Q: What surface of the target does this binder cover?

A: It covers a patch of helices, loops and strand on a DUF4065 domain-containing protein from Clostridioides, where aromatic side chains lie among polar and charged ones. Every structure and binding effect described here is a computed prediction, not a measurement.

Q: The target sequence is: MEFINLTGFCPNYDAMDVAEYILWYCENKLKNPINNSKLQRILYFIQKKYICKFNKLLFDNYMKAWSYGIVIPDVYYSYISYGSKHITGIKPDRYWAISTEEDNEFINKMVEALACKDIEELIKISQQENLWKEYRLYDQKEEILLWDILHWYSKEK

The starting minibinder, 66 residues long, is: RRSREEVREFLEKNPDLYDFIFMFEPVIELYERAERGGAGAEAIYALGEQLFDRLSEELDEYEREQ

Predicted starting complex, target first:
Amino acid sequence: MEFINLTGFCPNYDAMDVAEYILWYCENKLKNPINNSKLQRILYFIQKKYICKFNKLLFDNYMKAWSYGIVIPDVYYSYISYGSKHITGIKPDRYWAISTEEDNEFINKMVEALACKDIEELIKISQQENLWKEYRLYDQKEEILLWDILHWYSKEK
Amino acid sequence: RRSREEVREFLEKNPDLYDFIFMFEPVIELYERAERGGAGAEAIYALGEQLFDRLSEELDEYEREQ
């Protein structure tokens, strides 16, 4: 299987661990709690940029192309009790789950750049993504395939 | 509370209500998955009901604030 050897396919993180870190950081370091919609946008762009920079997945949870951008359903459904409200009170049982200084610095910089943007701006940016456009053009409601992810993000290095 | 069709019609007329549209899209997907059956269909339906109830509550709040 060619895709297994391309990027060091076995990521160190579950998307939930990354999400808990992002939520904690937004509330406690940035003093700017976010909701589930913004969390999904941030997770997608962090994954995209991580693949571009390190040629590996940050997490391997499946992604889907919803109407306003690519999302990570495992994370979405974990926070549905908040509805559209800010997610707060995340206590880091796993804040050491981001296990390297390099990954921690990368995530912090990305969160700092994205969390302050209005949701309207994040949606517009998400709808410019070629991976999203491809799945939406053909009304693809299935999980985004690894081959399609590598196609777009390997080109953007 | 509103039916799913009433909510769909409302959101089609209000495309700038991004957070509500973002909640409604998975409601529809969960109900469709539950209708196909299979393992976990009852739990999937319950999750869809939970999300739709939350959306309905927030829509009621939204209308009261208008």
């Amino acid at each position: 299987m060619e895709f297994i050897n391309l990027t060091g396919f076995c990521p160190n993180y579950d998307a939930m661990d990354v999400a808990e870190y992002i939520l904690w950081y937004c509330e406690n370091k940035l003093k700017n709690p976010i909701n589930n919609s913004k969390l999904q946008r941030i997770l997608y762009f962090i994954q995209k940029k991580y693949i571009c920079k390190f040629n590996k997945l940050l997490f391997d949870n499946y992604m889907k192309a919803w109407s306003y951008g690519i999302v990570i359903p495992d994370v979405y459904y974990s926070y549905i009790s908040y509805g559209s409200k800010h997610i707060t009170g995340i206590k880091p049982d796993r804040y050491w789950a981001i296990s390297t200084e390099e990954d921690n610095e990368f995530i912090n910089k990305m969160v700092e750049a994205l969390a302050c943007k209005d949701i309207e701006e994040l949606i517009k940016i998400s709808q410019q993504e070629n991976l999203w456009k491809e799945y939406r053009l053909y009304d693809q409601k299935e999980e985004i395939l690894l081959w399609d992810i590598l196609h777009w993000y390997s080109k953007e290095k | 509370r509103r039916s799913r069709e009433e909510v769909r019609e409302f959101l089609e007329k209000n495309p700038d209500l991004y957070d509500f549209i973002f909640m409604f899209e998975p409601v529809i997907e969960l109900y469709e998955r539950a209708e196909r059956g299979g393992a976990g269909a009852e739990a999937i339906y319950a999750l869809g009901e939970q999300l739709f109830d939350r959306l309905s509550e927030e829509l009621d709040e939204y209308e009261r604030e208008q």

How do they meet?

A: The binder's second helix runs across target W66, Y68, Y76 and Y77, while its third helix follows the target from I80 to K85. This design is the first running best.

Q: For the first round, can I order M23->F with L30->W without worrying about losing binding?

A: No, predicted binding drops sharply. In the binder's second helix, M23 rests against target G83 and S84, and L30 against target Y77. With both enlarged, the binder has no reliable placement. Crowding is plausible, but neither mutation can be blamed alone.

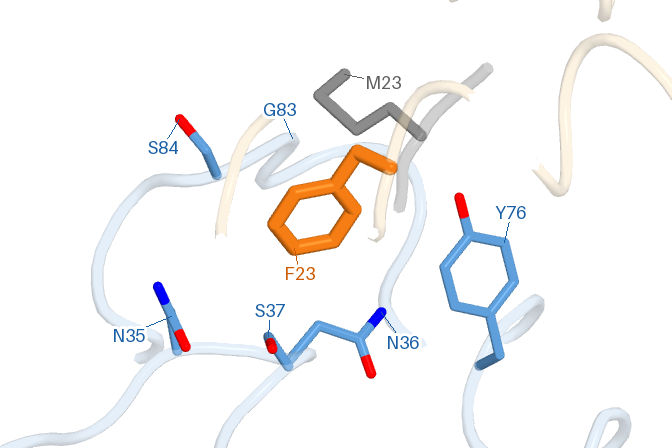
M23->F is shown near target Y76, G83 and S84, with the old side chain gray, the new one orange and target residues blue. Here and below, any dashes link polar atoms that lie close in one sampled model; the discussion ignores those that don't recur across predictions.

Q: How does Y18->F fare compared with the running best?

A: It is predicted to fare far worse. Either ring at this second-helix position touches target Y68, E120 and I123, so local contacts don't explain the drop. Elsewhere, binder F22 loses its backbone hydrogen bond to target Y76, and the third helix loses some packing.

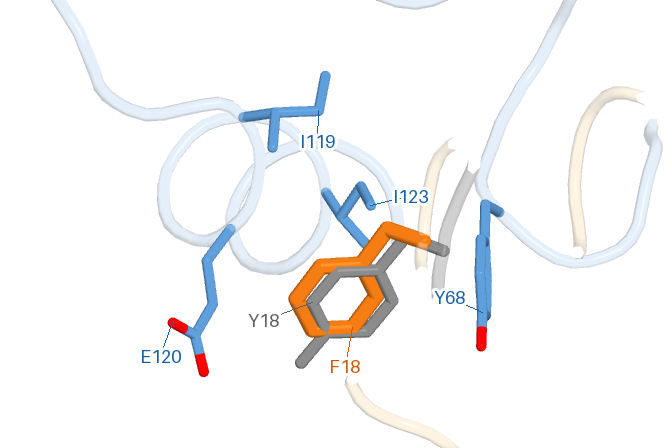
Y18->F is shown with target Y68, I119, E120 and I123.

Q: How should I21->W with P26->L be ranked?

A: Far below the running best in predicted binding. Both second-helix positions keep their partners: target Y68 for 21, and target W66, Y76 and Y77 for 26. Binder R33 gains a hydrogen bond to target Y77, but binder F22 loses its bond to target Y76. The added bulk may shift the helix.

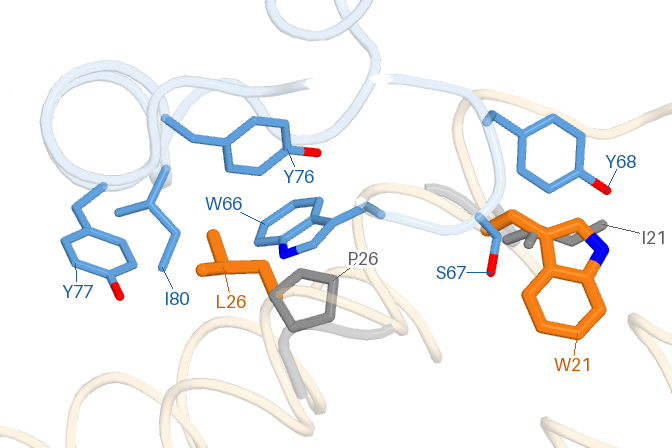
I21->W and P26->L are shown with target W66, Y68, Y76 and Y77.

Q: Claim: D19->I makes a better binder. Agree or disagree?

A: Disagree; it is predicted to bind far worse. D19, in the binder's second helix, hydrogen bonds to target N35 and touches target S84. Isoleucine's side chain cannot form that bond, and the variant's position on the target becomes uncertain.

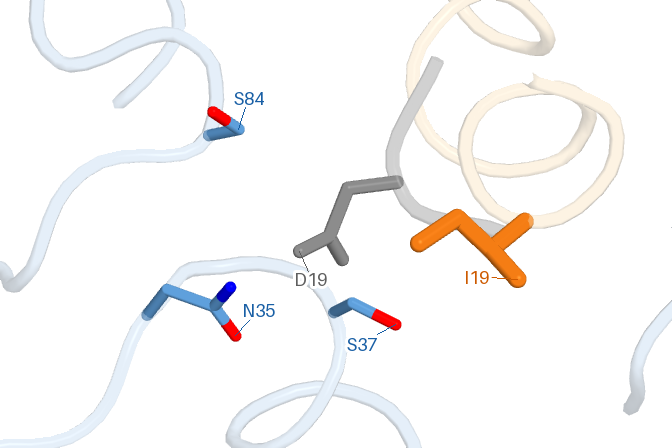
D19->I is laid onto the earlier design's pose beside target N35, S37 and S84.

Q: Does E58->Y with E61->I improve recognition of the target?

A: No, predicted recognition worsens greatly. In the binder's third helix, E58 hydrogen bonds to target S84, and E61 forms a salt bridge with target K85. No dependable arrangement emerges without them, suggesting that one or both acids help secure this target loop.

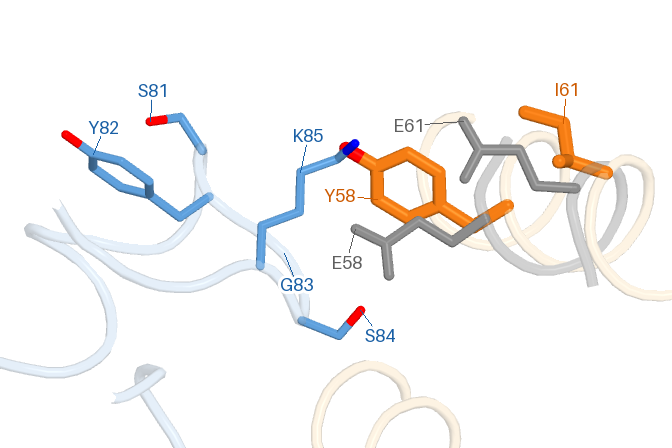
E58->Y and E61->I are shown along target S81 through K85.

Q: Is the variant with F22->L and L51->F a weaker or stronger partner?

A: Weaker, the prediction suggests. Binder F22 touches target S37, Q40, R41, W66, V71 and Y76; leucine keeps only S37 of these and meets target Y68, I119 and I123 instead. In the third helix, binder F51 retains target I80 and adds target Y76. The two mutations' effects cannot be separated.

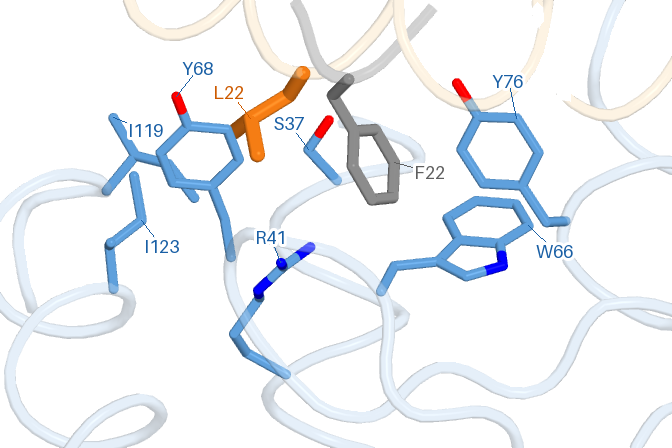
F22->L is shown with target S37, R41, W66, Y68, Y76, I119 and I123.

Q: Can I order M23->P without risking binding?

A: No, binding is expected to fall steeply. Binder M23 lies against target G83 and S84, whereas the proline variant cannot be placed with confidence. Proline lacks the backbone amide hydrogen that helices use, so it may distort the second helix here.

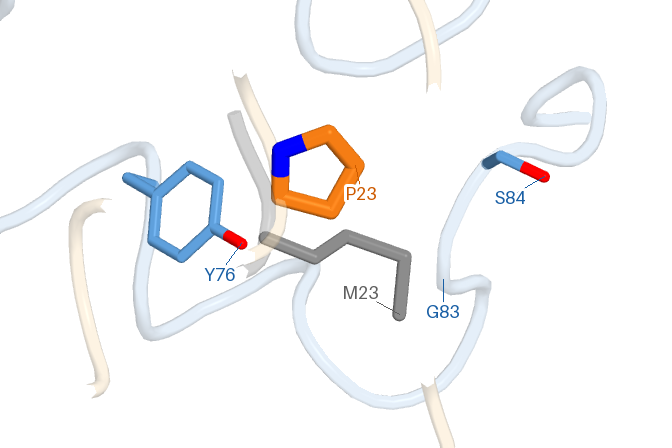
M23->P is shown with target Y76, G83 and S84.

Q: How does F22->L with P26->G fare?

A: It fares better in the prediction and becomes the running best. Binder L22 touches target S37, W66 and Y76, a subset of phenylalanine's partners. Binder G26 trades proline's aromatic contacts for a backbone hydrogen bond to target Y77. Removing a proline may let the helix settle, though this round isolates neither mutation.

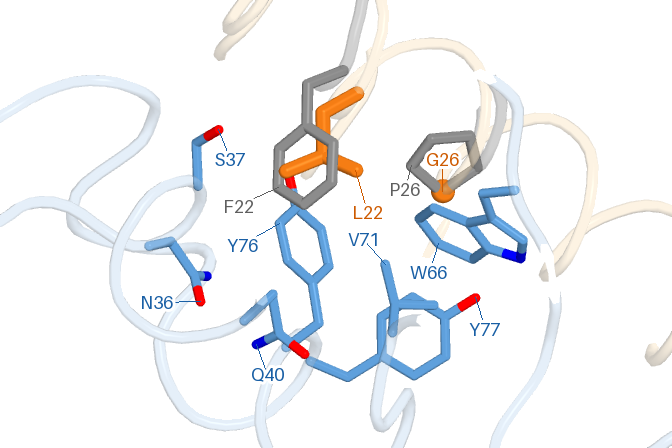
F22->L and P26->G are shown with target S37, W66, Y76 and Y77.

Q: With those carried forward, where does D19->I rank?

A: Far below the running best, as computed. Isoleucine touches target S37 and S84 but gives up the hydrogen bond to target N35. Nonpolar contact seems a poor substitute at this polar spot.

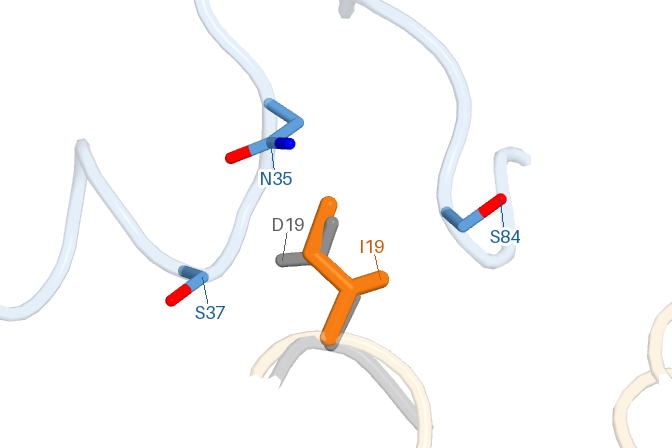
D19->I is shown with target N35, S37 and S84.

Q: Claim: L22->D beats the running best. Agree or disagree?

A: Agree, it is predicted to bind better, and it is carried forward. Aspartate keeps leucine's contacts with target W66 and Y76, hydrogen bonds to target S37 and forms a salt bridge with target R41. Despite its aromatic walls, this site offers polar partners that leucine cannot satisfy, which probably explains the gain.

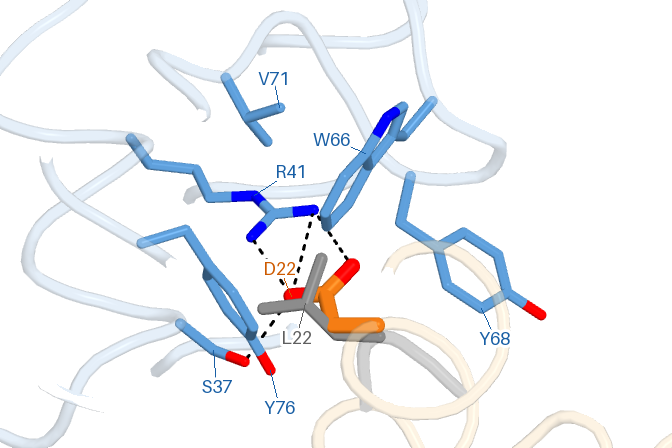
L22->D is shown with target S37, R41, W66 and Y76.

Q: Does E25->K with G26->M improve recognition?

A: No, modelled recognition worsens. In the binder's second helix, E25 hydrogen bonds to the side chain and backbone of target S67; lysine keeps only the contact with target W66. Methionine reaches target W66, Y76 and Y77, but binder E29 loses its hydrogen bonds to target W66 and Y77. The added packing apparently fails to repay the lost bonds.

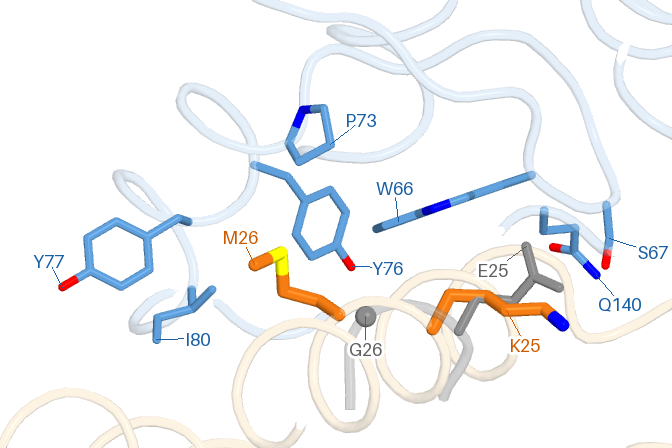
E25->K and G26->M are shown with target W66, S67, Y76 and Y77.

Q: Does Y18->R with M23->P make a weaker or stronger partner?

A: Much weaker, by prediction. Arginine gains a salt bridge with target E120 but loses tyrosine's contacts with target I119 and I123. Proline only grazes the target, losing the backbone hydrogen bond from binder M23 to target Y76. Binder P15 and D19 also lose hydrogen bonds, suggesting a wider disturbance.

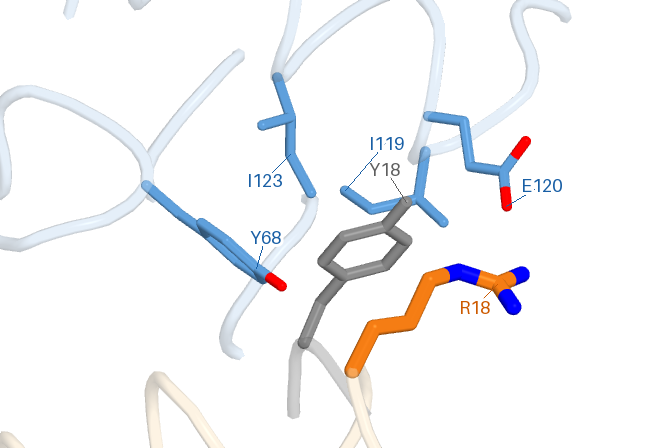
Y18->R is shown with target Y68, I119, E120 and I123.

Q: Can I order Y18->F on the present running best without losing binding?

A: Yes, predicted binding holds steady, though the running best keeps tyrosine. Both rings lie against target Y68, I119, E120 and I123. The hydroxyl seems dispensable here, yet removing it is costly in the starting design, so a mutation's effect can depend on the surrounding sequence.

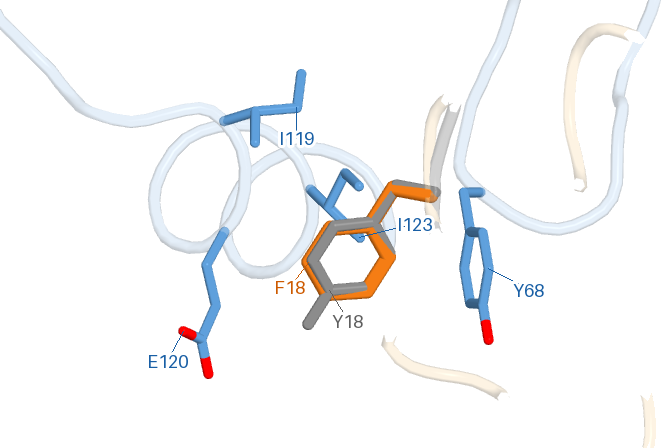
Y18->F is shown beside target Y68, I119, E120 and I123.

Q: How does D19->I fare now that the binder carries D22?

A: It is predicted to fare worse. Binder D19 now hydrogen bonds to both N35 and S37 of the target, and isoleucine retains only the contact with target S84. The nearby acid at binder position 22 apparently cannot stand in for it.

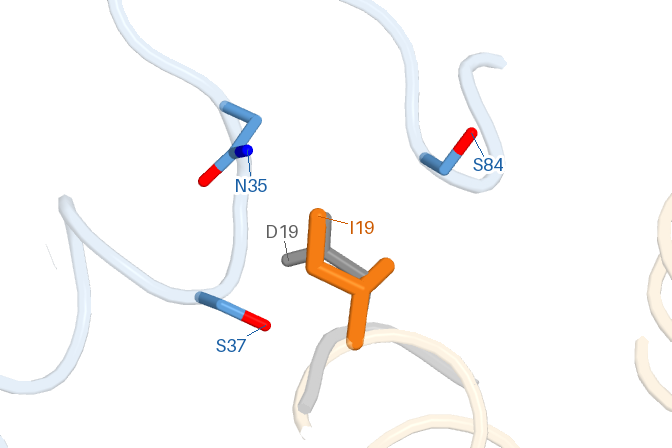
D19->I is shown beside target N35, S37 and S84.

Q: How should Q50->S be ranked?

A: About level with the running best in predicted binding, and it is not adopted. Binder Q50, in the third helix, leans on target I80, which the shorter serine scarcely reaches. That contact seems to contribute little.

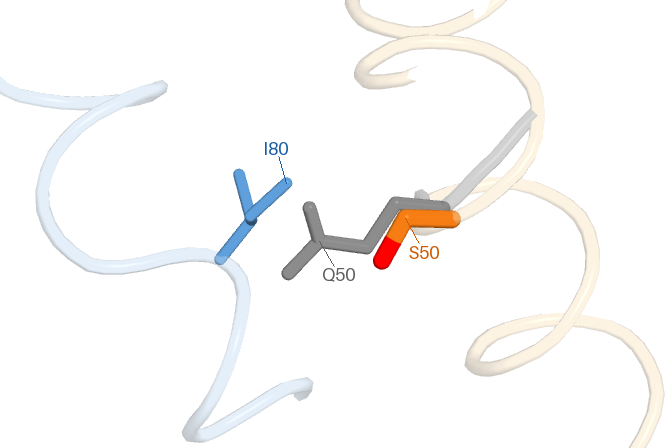
Q50->S is shown with target I80.

Q: Claim: R54->W gives a better binder. Agree or disagree?

A: Disagree; computed binding is far worse. From the binder's third helix, R54 hydrogen bonds to the backbone of target S81 and Y82. Tryptophan touches target I80 and S81 without those bonds, and binder L47 loses contact with target Y77 and I80. This stretch of backbone probably suits a long, flexible hydrogen bond donor.

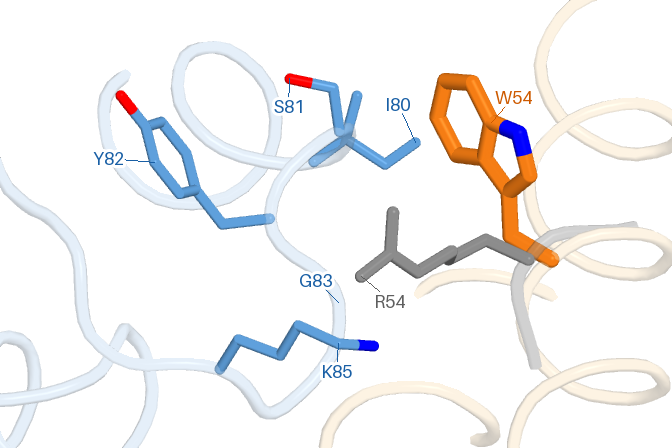
R54->W is shown with target I80, S81, Y82 and G83.

Q: Does D22->K improve recognition?

A: No, predicted recognition deteriorates sharply, leaving no trustworthy bound arrangement. Binder D22 pairs with target R41 and hydrogen bonds to target S37. Lysine would bring a longer, positive side chain toward that arginine, so repulsion is a likely cause.

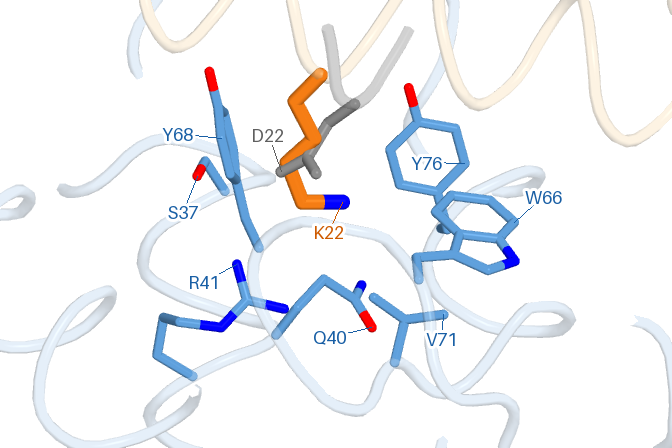
D22->K is shown with target S37, R41, W66 and Y76.

Q: Is the variant with D19->I and F20->L a weaker or stronger partner?

A: Weaker, it appears from the prediction. Isoleucine again forfeits the hydrogen bonds to target N35 and S37. Neighboring binder F20 only brushes target S84, and leucine makes no lasting target contact, so it offers no evident compensation.

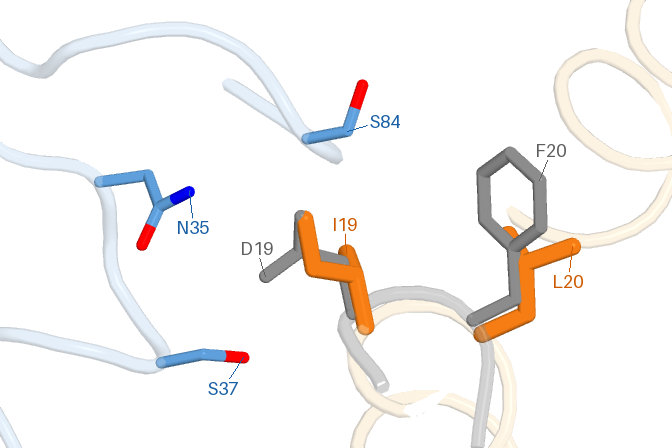
D19->I and F20->L are shown with target N35, S37 and S84.

Q: Can I order G26->A without worrying about binding?

A: Yes, binding is expected to stay about the same, and the running best keeps glycine. Binder G26 hardly reaches target W66 and Y77, while alanine's methyl group nestles against target W66 and Y76. There seems to be room for it, but no clear benefit.

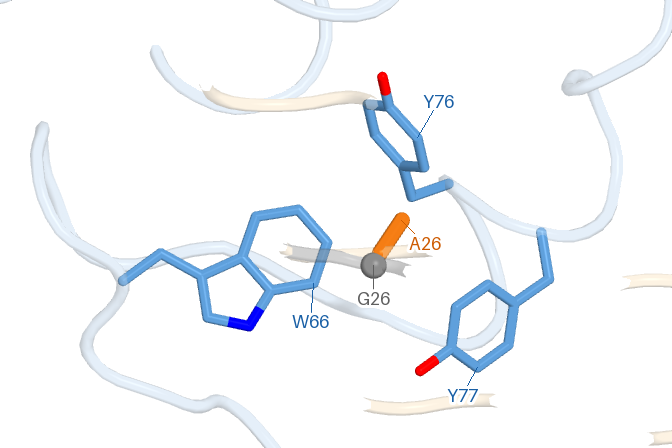
G26->A is shown with target W66, Y76 and Y77.

Q: Which design is best overall?

A: The one carrying F22->D, reached by way of leucine, and P26->G. It is predicted to bind far better than the start, with a confidently modelled interface. Its sequence is: RRSREEVREFLEKNPDLYDFIDMFEGVIELYERAERGGAGAEAIYALGEQLFDRLSEELDEYEREQ

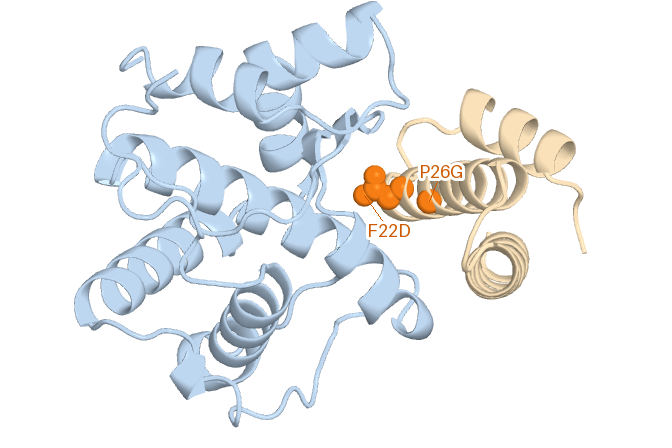
The whole final complex is shown with the target pale blue, the binder pale orange and side chains that differ from the start as orange spheres.

Q: What does this target want from a binder?

A: The predictions favor a second helix with well-placed acids: binder D22 facing target S37 and R41, and binder D19 facing target N35 and S37. Binder E25 bonds to target S67, and binder E29 to target K64, W66 and Y77, though neither contribution is isolated. An aromatic ring suits binder position 18, with tyrosine the safer choice, and glycine or alanine suits position 26, opposite the target's aromatic cluster.

On the binder's third helix, they favor R54 for bonding to the target backbone and probably E58 for target S84. Binder L47 and L51 cover target I80, while position 50 tolerates serine.

They disfavor isoleucine at binder position 19, lysine at 22, proline at 23 and tryptophan at 54. Paired mutations that add bulk to the second helix also do poorly, and trading hydrogen bonds for nonpolar contact repeatedly lowers predicted binding.